Student: Our target is ribosome-binding factor A from Candidatus Berkelbacteria, a member of a protein family that helps bacteria mature the small ribosomal subunit. The sequence we have may be just one domain of it. The binder is a nanobody of 113 residues. Here are the two starting chains, each numbered sequentially from its first residue.
Target: MSHRQEKLSALFKKEISILIQETIPEEMGIVTLTELELTANIKEAKVYISLLDKSKEKEALKILNANSKGFQYFLGRKFRMKFTPKLIFLIDHGLDNIEKIDKILRKVSKK
Starting nanobody: EVQLVESGGGVVQPGGSLRLSCVASRIDFRYNNFAWYRQTPGNQRDWLATISPGGDTFYADSVKGRFTVSRDNAKNTVYLQMNSLRPEDTALYYCRDLLEGYWGQGTLVTVSS

Computed backbone of the complex, before any changes:
């Protein structure tokens, strides 16, 4: 990844985190942007999210992906970009695996 | 800057219907995401419905099946059709631009029994 892509990734993480907070209803609980992955051609950005309430994952993804064209338009205007990456929201299953392993370790270590 | 103007509020009896309108200006309406909220005194604004640029809709459980959000891109207008109204639907109703976070000034709906 180029130095320029790393700077862009950081800017996008900040702004997309705000857009998630503004778009996701409070009743879905806490939604966290965990990772942003730009493709090499900077035409797509994969936005990984994690939800505290796992039962809301599908609905949160549907809301965010349905609004992704608006987010792309907003980012392009804010950063005055000639080409703005398409946003694709995905669930970050890595946190689920860490929590699962931590629970197992807690059970084994208890007495 | 974005300007949102809600209208269509009023007084109705329980079981009645109202259609709220939100006219947006100074915005590229076709790319924008809109939501409806309501607020009762002493409480935070409650989310009701969201409509995406492509017309996909999402609803809070409390209004699902009774309320319908829609949009008319030619008129730069978002609608909230409210059916089977109840006294607890009495509130100040707001539309919101989700991209820049602007709020309208609200339209009052009173459902009196």
């Amino acid at each position: 990844m180029s130095h320029r892509q790393e700077k862009l990734s950081a800017l996008f993480k900040k702004e997309i985190s705000i857009l998630i907070q503004e778009t996701i209803p409070e009743e879905m609980g806490i939604v966290t942007l965990t990772e942003l992955e730009l493709t090499a051609n900077i035409k797509e950005a994969k936005v990984y999210i994690s939800l505290l309430d796992k039962s809301k994952e599908k609905e949160a993804l549907k809301i965010l992906n349905a609004n992704s064209k608006g987010f792309q338009y907003f980012l392009g205007r804010k950063f005055r970009m000639k080409f703005t990456p398409k946003l694709i929201f995905l669930i970050d299953h890595g946190l689920d695996n860490i929590e699962k392993i931590d629970k197992i370790l807690r059970k084994v270590s208890k007495k | 800057e974005v300007q949102l103007v809600e209208s269509g509020g009023g007084v109705v009896q329980p079981g009645g219907s109202l259609r709220l309108s939100c006219v947006a200006s100074r915005i590229d309406f076709r790319y924008n995401n809109f939501a409806w909220y309501r607020q009762t005194p002493g409480n935070q604004r409650d989310w009701l419905a969201t409509i995406s640029p492509g017309g996909d809709t999402f609803y809070a459980d409390s209004v699902k099946g009774r309320f319908t959000v829609s949009r008319d891109n030619a008129k730069n207008t978002v609608y909230l059709q409210m059916n089977s109204l109840r006294p607890e639907d009495t509130a100040l109703y707001y539309c919101r631009d989700l991209l820049e976070g602007y709020w309208g000034q609200g339209t009052l709906v009173t459902v009196s029994s």
What does the site look like?

Tutor: It is almost entirely helical. One stretch of the target runs from Leu19 to Glu27, with Pro25 in a loop, and the other from Glu59 to Arg77. Nonpolar residues such as Ala66, Phe71 and Phe74 sit among charged ones such as Glu22, Lys62 and Arg77. In the starting model, the nanobody's CDR1 meets Asn67 and Tyr73, its CDR2 covers Lys62, Ile63 and Ala66, and its CDR3 reaches Glu22, Gly70, Phe71, Phe74 and Arg77. Bear in mind that the structures and the changes in binding are all a model's calculations; nobody has measured them.

Student: Trial 1 is Arg30Lys/Gly55Asp/Asp56Glu, one replacement in CDR1 and two in CDR2. What happens?

Tutor: The variant is predicted to bind far worse, so the starting design remains the incumbent. Of the three original residues, only Asp56 has a steady contact, against the target's Ala66. The variant's placement is too uncertain to read new contacts from. One possible reason is that Gly55Asp puts a charged side chain where there was none, but the three changes can't be separated.

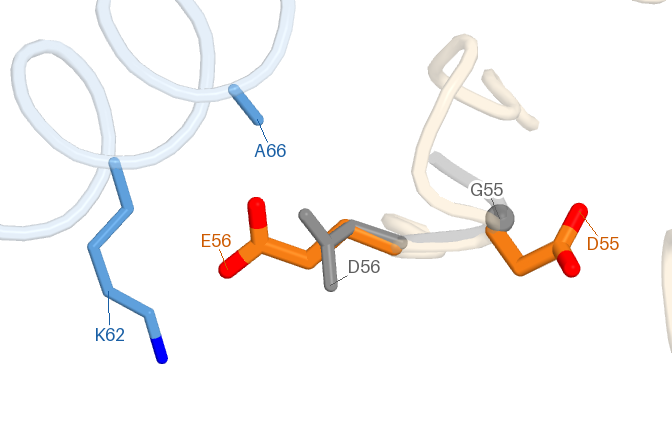
Asp56Glu and Gly55Asp laid onto the earlier design's pose, with the old side chains in gray, the new ones in orange, and the target's Lys62 and Ala66 in blue. Dashes in these pictures mark polar contacts in a single prediction; only those that persist from model to model count as bonds in the text.

Student: Trial 2 is Tyr31Leu/Asp56Glu/Leu99Asp, touching all three CDRs. How does it fare?

Tutor: Predicted affinity falls by a large margin, and the incumbent stays. In CDR1, Tyr31 lies against the target's Tyr73; in CDR3, Leu99 nestles among Gly70, Phe71 and Phe74. Again the model cannot settle on a pose. Putting a negative charge in that largely nonpolar patch probably hurts, though the other two changes may share the blame.

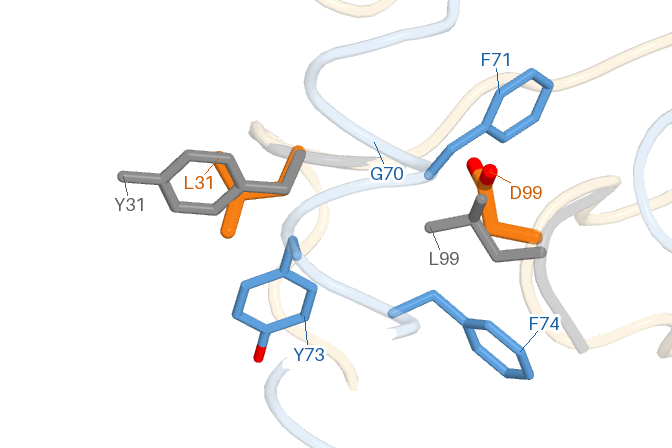
Leu99Asp and Tyr31Leu laid onto the earlier design's pose, beside the target's Gly70, Phe71, Tyr73 and Phe74.

Student: Trial 3 is Tyr31Leu/Pro53Leu, so CDR1 and CDR2. Does leucine suit those positions?

Tutor: Not in this pairing: the model gives it a large predicted loss, and the incumbent is unchanged. Tyr31 offers an aromatic face to the target's Tyr73, while Pro53 only grazes Ala66, Asn67 and Gly70. Losing the aromatic ring is a plausible cause, but with no reliable pose and two changes at once, it stays a guess.

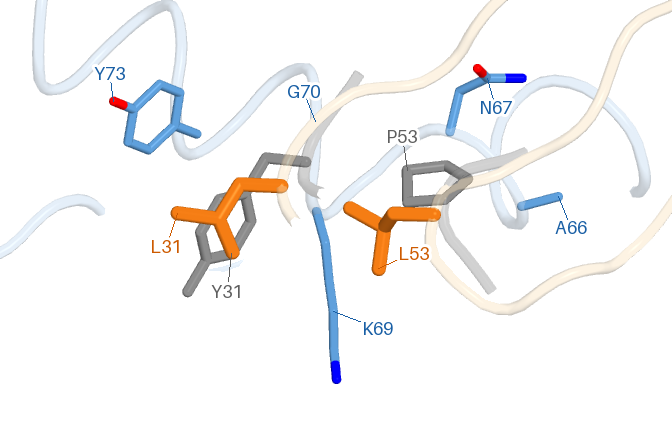
Tyr31Leu and Pro53Leu, near the target's Ala66, Asn67, Lys69, Gly70 and Tyr73.

Student: Trial 4 is Asn33Asp/Leu99Val, one in CDR1 and one in CDR3. Both look modest on paper.

Tutor: Modest or not, the pair scores far below the incumbent in the predictions and is dropped. Asn33 both hydrogen-bonds to and rests against the target's Asn67, and Leu99 fills the space by Gly70, Phe71 and Phe74. Valine is smaller than leucine and may fill that space less well; the added charge at 33 may also matter. The trial can't tell us which counts more, and the new pose is unreliable.

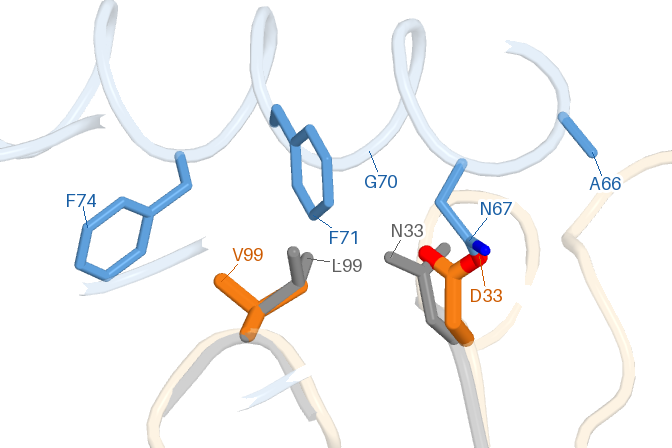
Asn33Asp and Leu99Val laid onto the earlier design's pose, with the target's Ala66, Asn67, Gly70, Phe71 and Phe74.

Student: Trial 5 is Asn33Pro, on its own in CDR1. What does proline do there?

Tutor: It is predicted to bind better, a plain gain, and becomes the new incumbent. The hydrogen bond to the target's Asn67 disappears, yet Pro33 still sits against that residue. Elsewhere, Leu98 in CDR3 now meets the target's Thr23. Perhaps a compact nonpolar side chain is enough here, and the extra CDR3 contact helps.

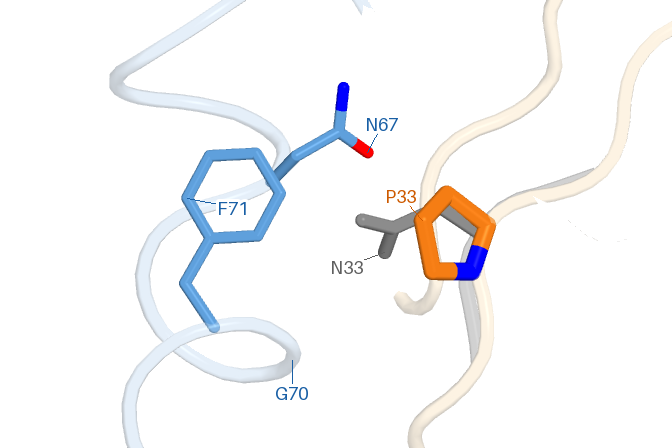
Asn33Pro, beside the target's Asn67, Gly70 and Phe71.

Student: Trial 6 is Ser52Asp/Phe58Ile, both in CDR2, on the Pro33 design. Where does that land?

Tutor: Far below the incumbent in predicted affinity, so Pro33 stays without these additions. Ser52 touches the target's Ala66, and Phe58 spreads over Lys62, Ile63 and Ala66. Isoleucine keeps the nonpolar character but loses the aromatic ring, while aspartate sets a charge beside Ala66. Either could be costly; the pose is too uncertain to decide.

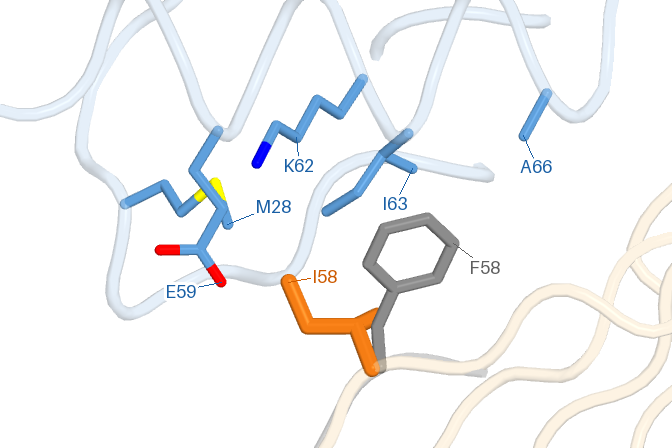
Phe58Ile laid onto the earlier design's pose, with the target's Met28, Glu59, Lys62, Ile63 and Ala66.

Student: Trial 7 is Asp28Asn/Pro53Val, in CDR1 and CDR2. What is the verdict?

Tutor: A large predicted loss, and the incumbent holds. In the current design, Asp28 hydrogen-bonds to the target's Tyr73 and lies against it, while Pro53 sits on Asn67. Asparagine is about the same size as aspartate but uncharged, so the lost charge is one suspect. Valine is another, and this trial alone can't choose between them.

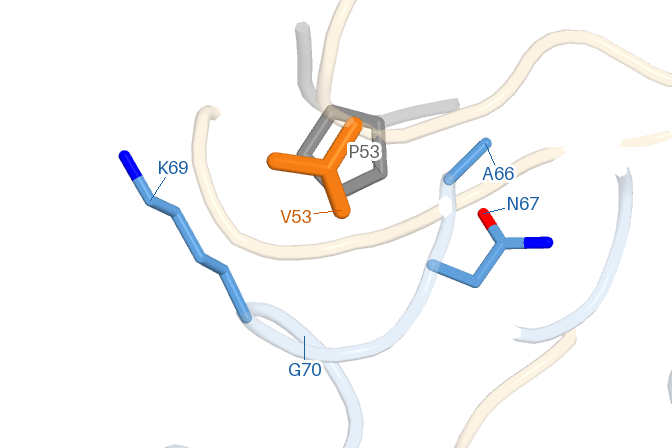
Pro53Val, near the target's Ala66, Asn67, Lys69 and Gly70.

Student: Trial 8 is Asp28Asn by itself. Does that settle it?

Tutor: In part. The single replacement is predicted to bind far worse, and the incumbent remains. So this change is enough to cause a large loss without any help from position 53, whose valine is still unjudged. The likely reason is the missing negative charge, since size barely changes, but no dependable pose shows what becomes of the Tyr73 contact.

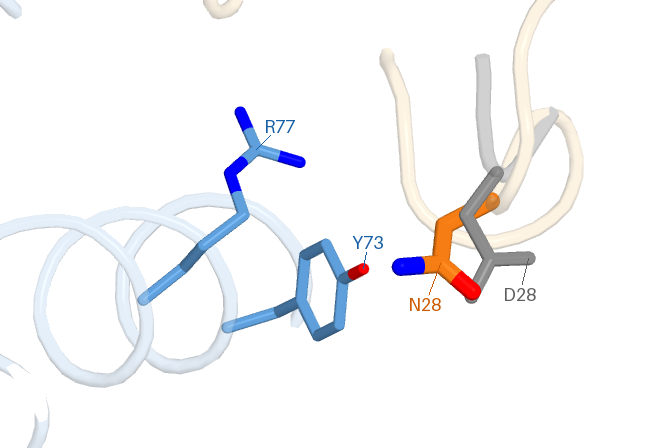
Asp28Asn laid onto the earlier design's pose, beside the target's Tyr73 and Arg77.

Student: Trial 9 is Gly54Thr, in CDR2. Gly54 looks like a quiet spot.

Tutor: The variant scores below the incumbent in the predictions, a plain loss rather than a large one, so glycine stays. Gly54 has no steady contact, and Thr54 gains only a faint touch on the target's Ala66. That contact doesn't explain the drop.

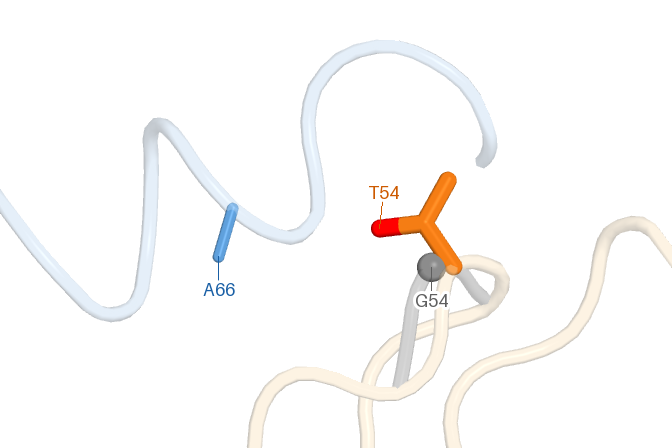
Gly54Thr, beside the target's Ala66.

Student: Trial 10 is Leu99Gln, alone in CDR3. Is glutamine tolerated?

Tutor: It is not, according to the model: predicted affinity falls steeply and the incumbent stands. Leu99 sits against the target's Gly70, Phe71 and Phe74, and a polar side chain probably suits that surface poorly. This time nothing else changed, so the loss belongs to position 99, even though the new pose is unclear.

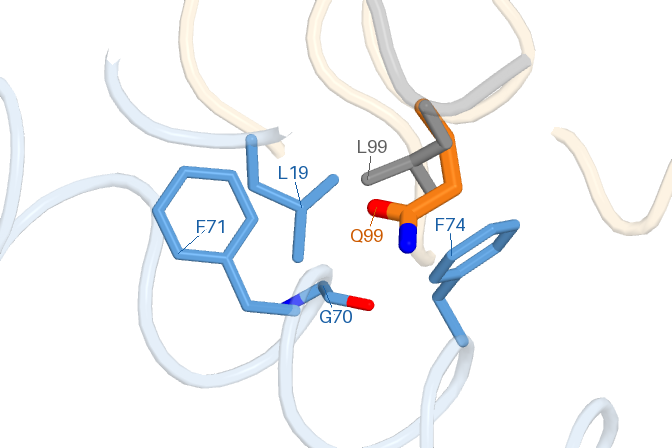
Leu99Gln laid onto the earlier design's pose, with the target's Leu19, Gly70, Phe71 and Phe74.

Student: Trial 11 is Asp28Asn/Gly55Ser, in CDR1 and CDR2. What does the pair do?

Tutor: It is predicted to bind far worse, leaving the incumbent in place. Asp28Asn already causes a loss of that size alone, again pointing to the charge beside the target's Tyr73. Gly55 has no steady contact, and the effect of serine there can't be read from this trial.

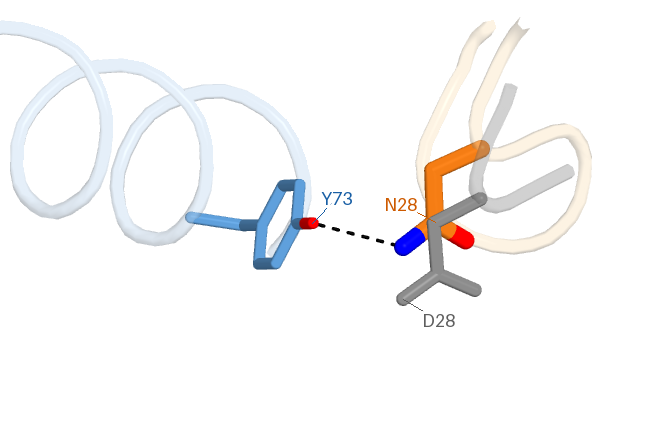
Asp28Asn, next to the target's Tyr73.

Student: Trial 12 is Asn32Tyr/Gly54Thr, so Thr54 returns alongside a CDR1 change. Which way does it go?

Tutor: Up: there is a plain predicted gain, and the pair becomes the new incumbent. Asn32 had no steady contact, whereas Tyr32 hydrogen-bonds to the target's Arg77. Thr54 only brushes Ala66 and Lys69. Trial 9 tested Thr54 alone on the same background and it lost, so Tyr32 makes the difference here, probably because its larger side chain reaches the target.

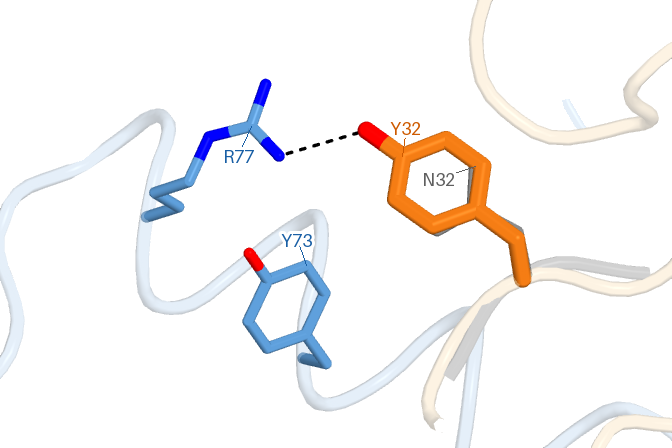
Asn32Tyr, beside the target's Tyr73 and Arg77.

Student: Trial 13 is Tyr32Asn/Gly101Tyr, which restores Asn32 and puts a new aromatic in CDR3. Is that a fair trade?

Tutor: Not by the model's reckoning, which shows a large predicted loss; the incumbent keeps Tyr32 and Gly101. The hydrogen bond to the target's Arg77 goes, and so does Glu100's contact with Phe74. In return, Tyr101 rests on Glu22, which Gly101 merely grazed, and Asp28 engages Tyr73 again. Losing Tyr32 likely accounts for part of the drop; whether Tyr101 adds harm is not isolated.

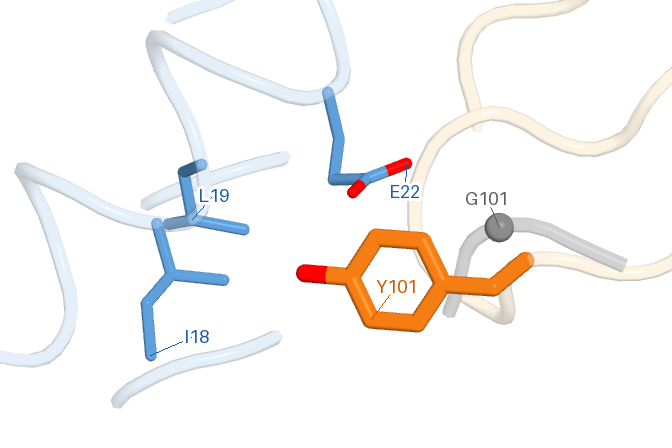
Gly101Tyr, near the target's Ile18, Leu19 and Glu22.

Student: Trial 14 is Phe58Asp, a single replacement in CDR2. What does the charge do?

Tutor: It brings a large drop in predicted affinity, and the incumbent is untouched. Phe58 covers the target's Lys62, Ile63 and Ala66. Aspartate is smaller, charged and not aromatic, so it probably can't replace that cover, even with a lysine nearby. The variant's own pose is not reliable.

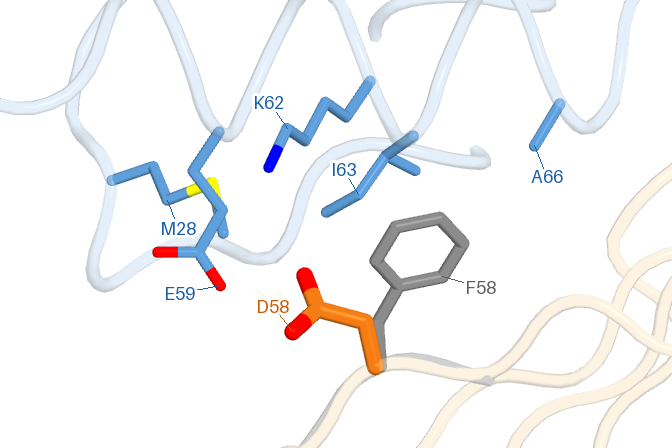
Phe58Asp laid onto the earlier design's pose, with the target's Met28, Glu59, Lys62, Ile63 and Ala66.

Student: Trial 15 is Ser52Lys/Glu100Tyr, in CDR2 and CDR3. How does it compare?

Tutor: It scores far below the incumbent in the predictions and goes no further. Ser52 is against the target's Ala66; Glu100 touches Phe74 and forms a salt bridge with Arg77. Tyrosine cannot keep that salt bridge, which may explain some of the loss, but the long, charged Lys52 is an equal suspect.

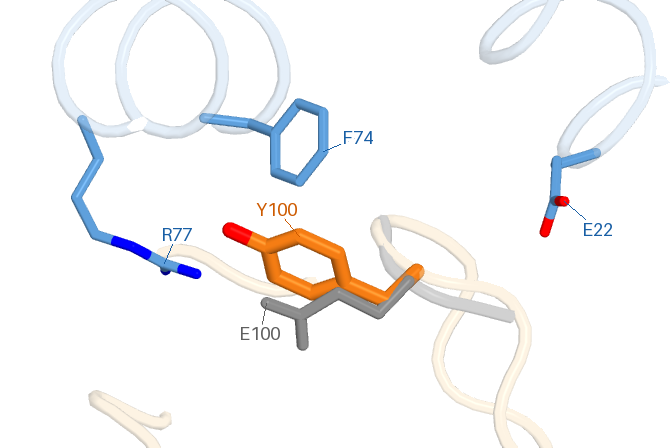
Glu100Tyr laid onto the earlier design's pose, beside the target's Glu22, Phe74 and Arg77.

Student: Trial 16 is Arg30Lys/Ser52Ala/Pro53Val, one in CDR1 and two in CDR2. What becomes of it?

Tutor: It is predicted to bind better, by a plain margin, and takes over as the incumbent. Lys30, like Arg30, makes no steady contact. Ala52 keeps the touch on the target's Ala66, Val53 swaps proline's packing for a backbone hydrogen bond to Asn67, and Thr54 now settles against Ala66. Phe58 gives up Ala66. Small nonpolar side chains seem to suit this stretch, though the credit can't be divided among the three.

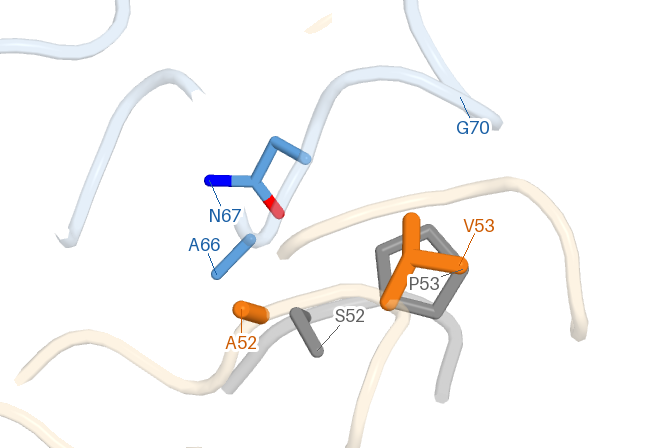
Pro53Val and Ser52Ala, beside the target's Ala66, Asn67 and Gly70.

Student: Trial 17 is Ala52Asp/Glu100Tyr, in CDR2 and CDR3. And this one?

Tutor: Another large predicted loss, so the incumbent is kept. Ala52 lies on the target's Ala66, and Glu100 on Phe74. A charge beside Ala66 is a reasonable suspect, but Glu100Tyr came along too, and no trustworthy pose separates them.

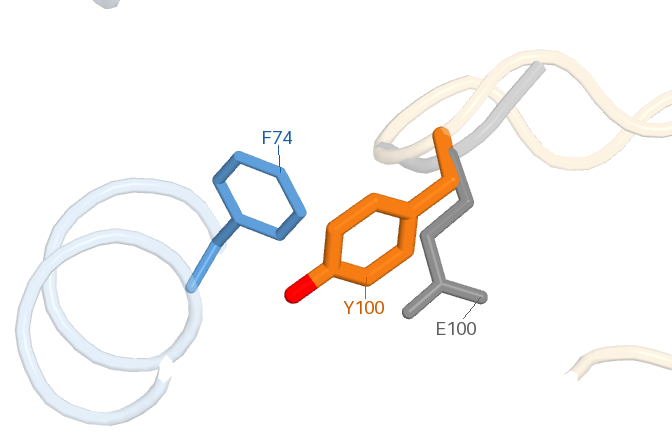
Glu100Tyr laid onto the earlier design's pose, next to the target's Phe74.

Student: So which design is best overall?

Tutor: The one from trial 16, which is predicted to bind far better than the start. It carries Arg30Lys, Asn32Tyr, Asn33Pro, Ser52Ala, Pro53Val and Gly54Thr.
Final nanobody: EVQLVESGGGVVQPGGSLRLSCVASRIDFKYYPFAWYRQTPGNQRDWLATIAVTGDTFYADSVKGRFTVSRDNAKNTVYLQMNSLRPEDTALYYCRDLLEGYWGQGTLVTVSS

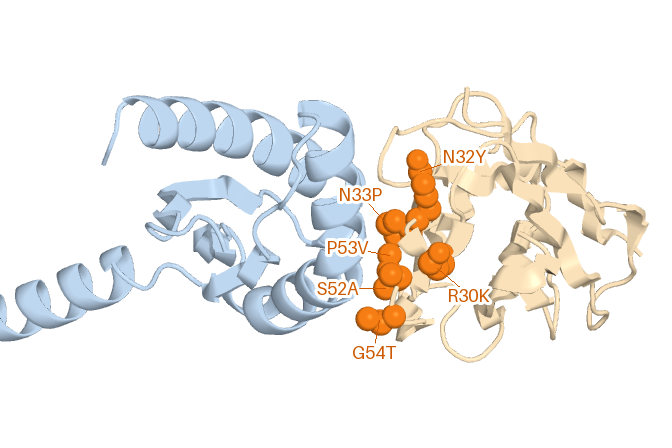
The whole final complex, with the target in pale blue, the binder in pale orange, and the side chains that differ from the start as orange spheres.

Student: What does this target want from a binder, then?

Tutor: The predictions favor a nonpolar, leucine-sized side chain at 99, against the target's Gly70, Phe71 and Phe74. Glutamine fails there alone, and aspartate and valine fail in company. They favor an aromatic at 58, over Lys62 and Ile63: aspartate fails alone, isoleucine only in a pair. In CDR1, they favor proline at 33 by Asn67 and tyrosine at 32, which ends up against Tyr73. Tyr31 is also worth keeping, though leucine there was never tested alone.

Beside Ala66, position 52 seems to want something small and uncharged; aspartate and lysine both lose, always with a partner change. Val53 and Thr54 work in the final setting, but Thr54 loses without Tyr32. Keep Asp28 negative, even though the final model lists no contact for it, and keep Glu100, with less certainty. Arg96, in a salt bridge with the target's Glu22, and Trp47, against Pro25 and Glu27, also support the interface, but neither was varied.

Above all, avoid placing charged or polar groups against the nonpolar patches. Watch like charges too: the binder's Asp61 sits close to the target's Glu27, a possible weak point that no trial explored.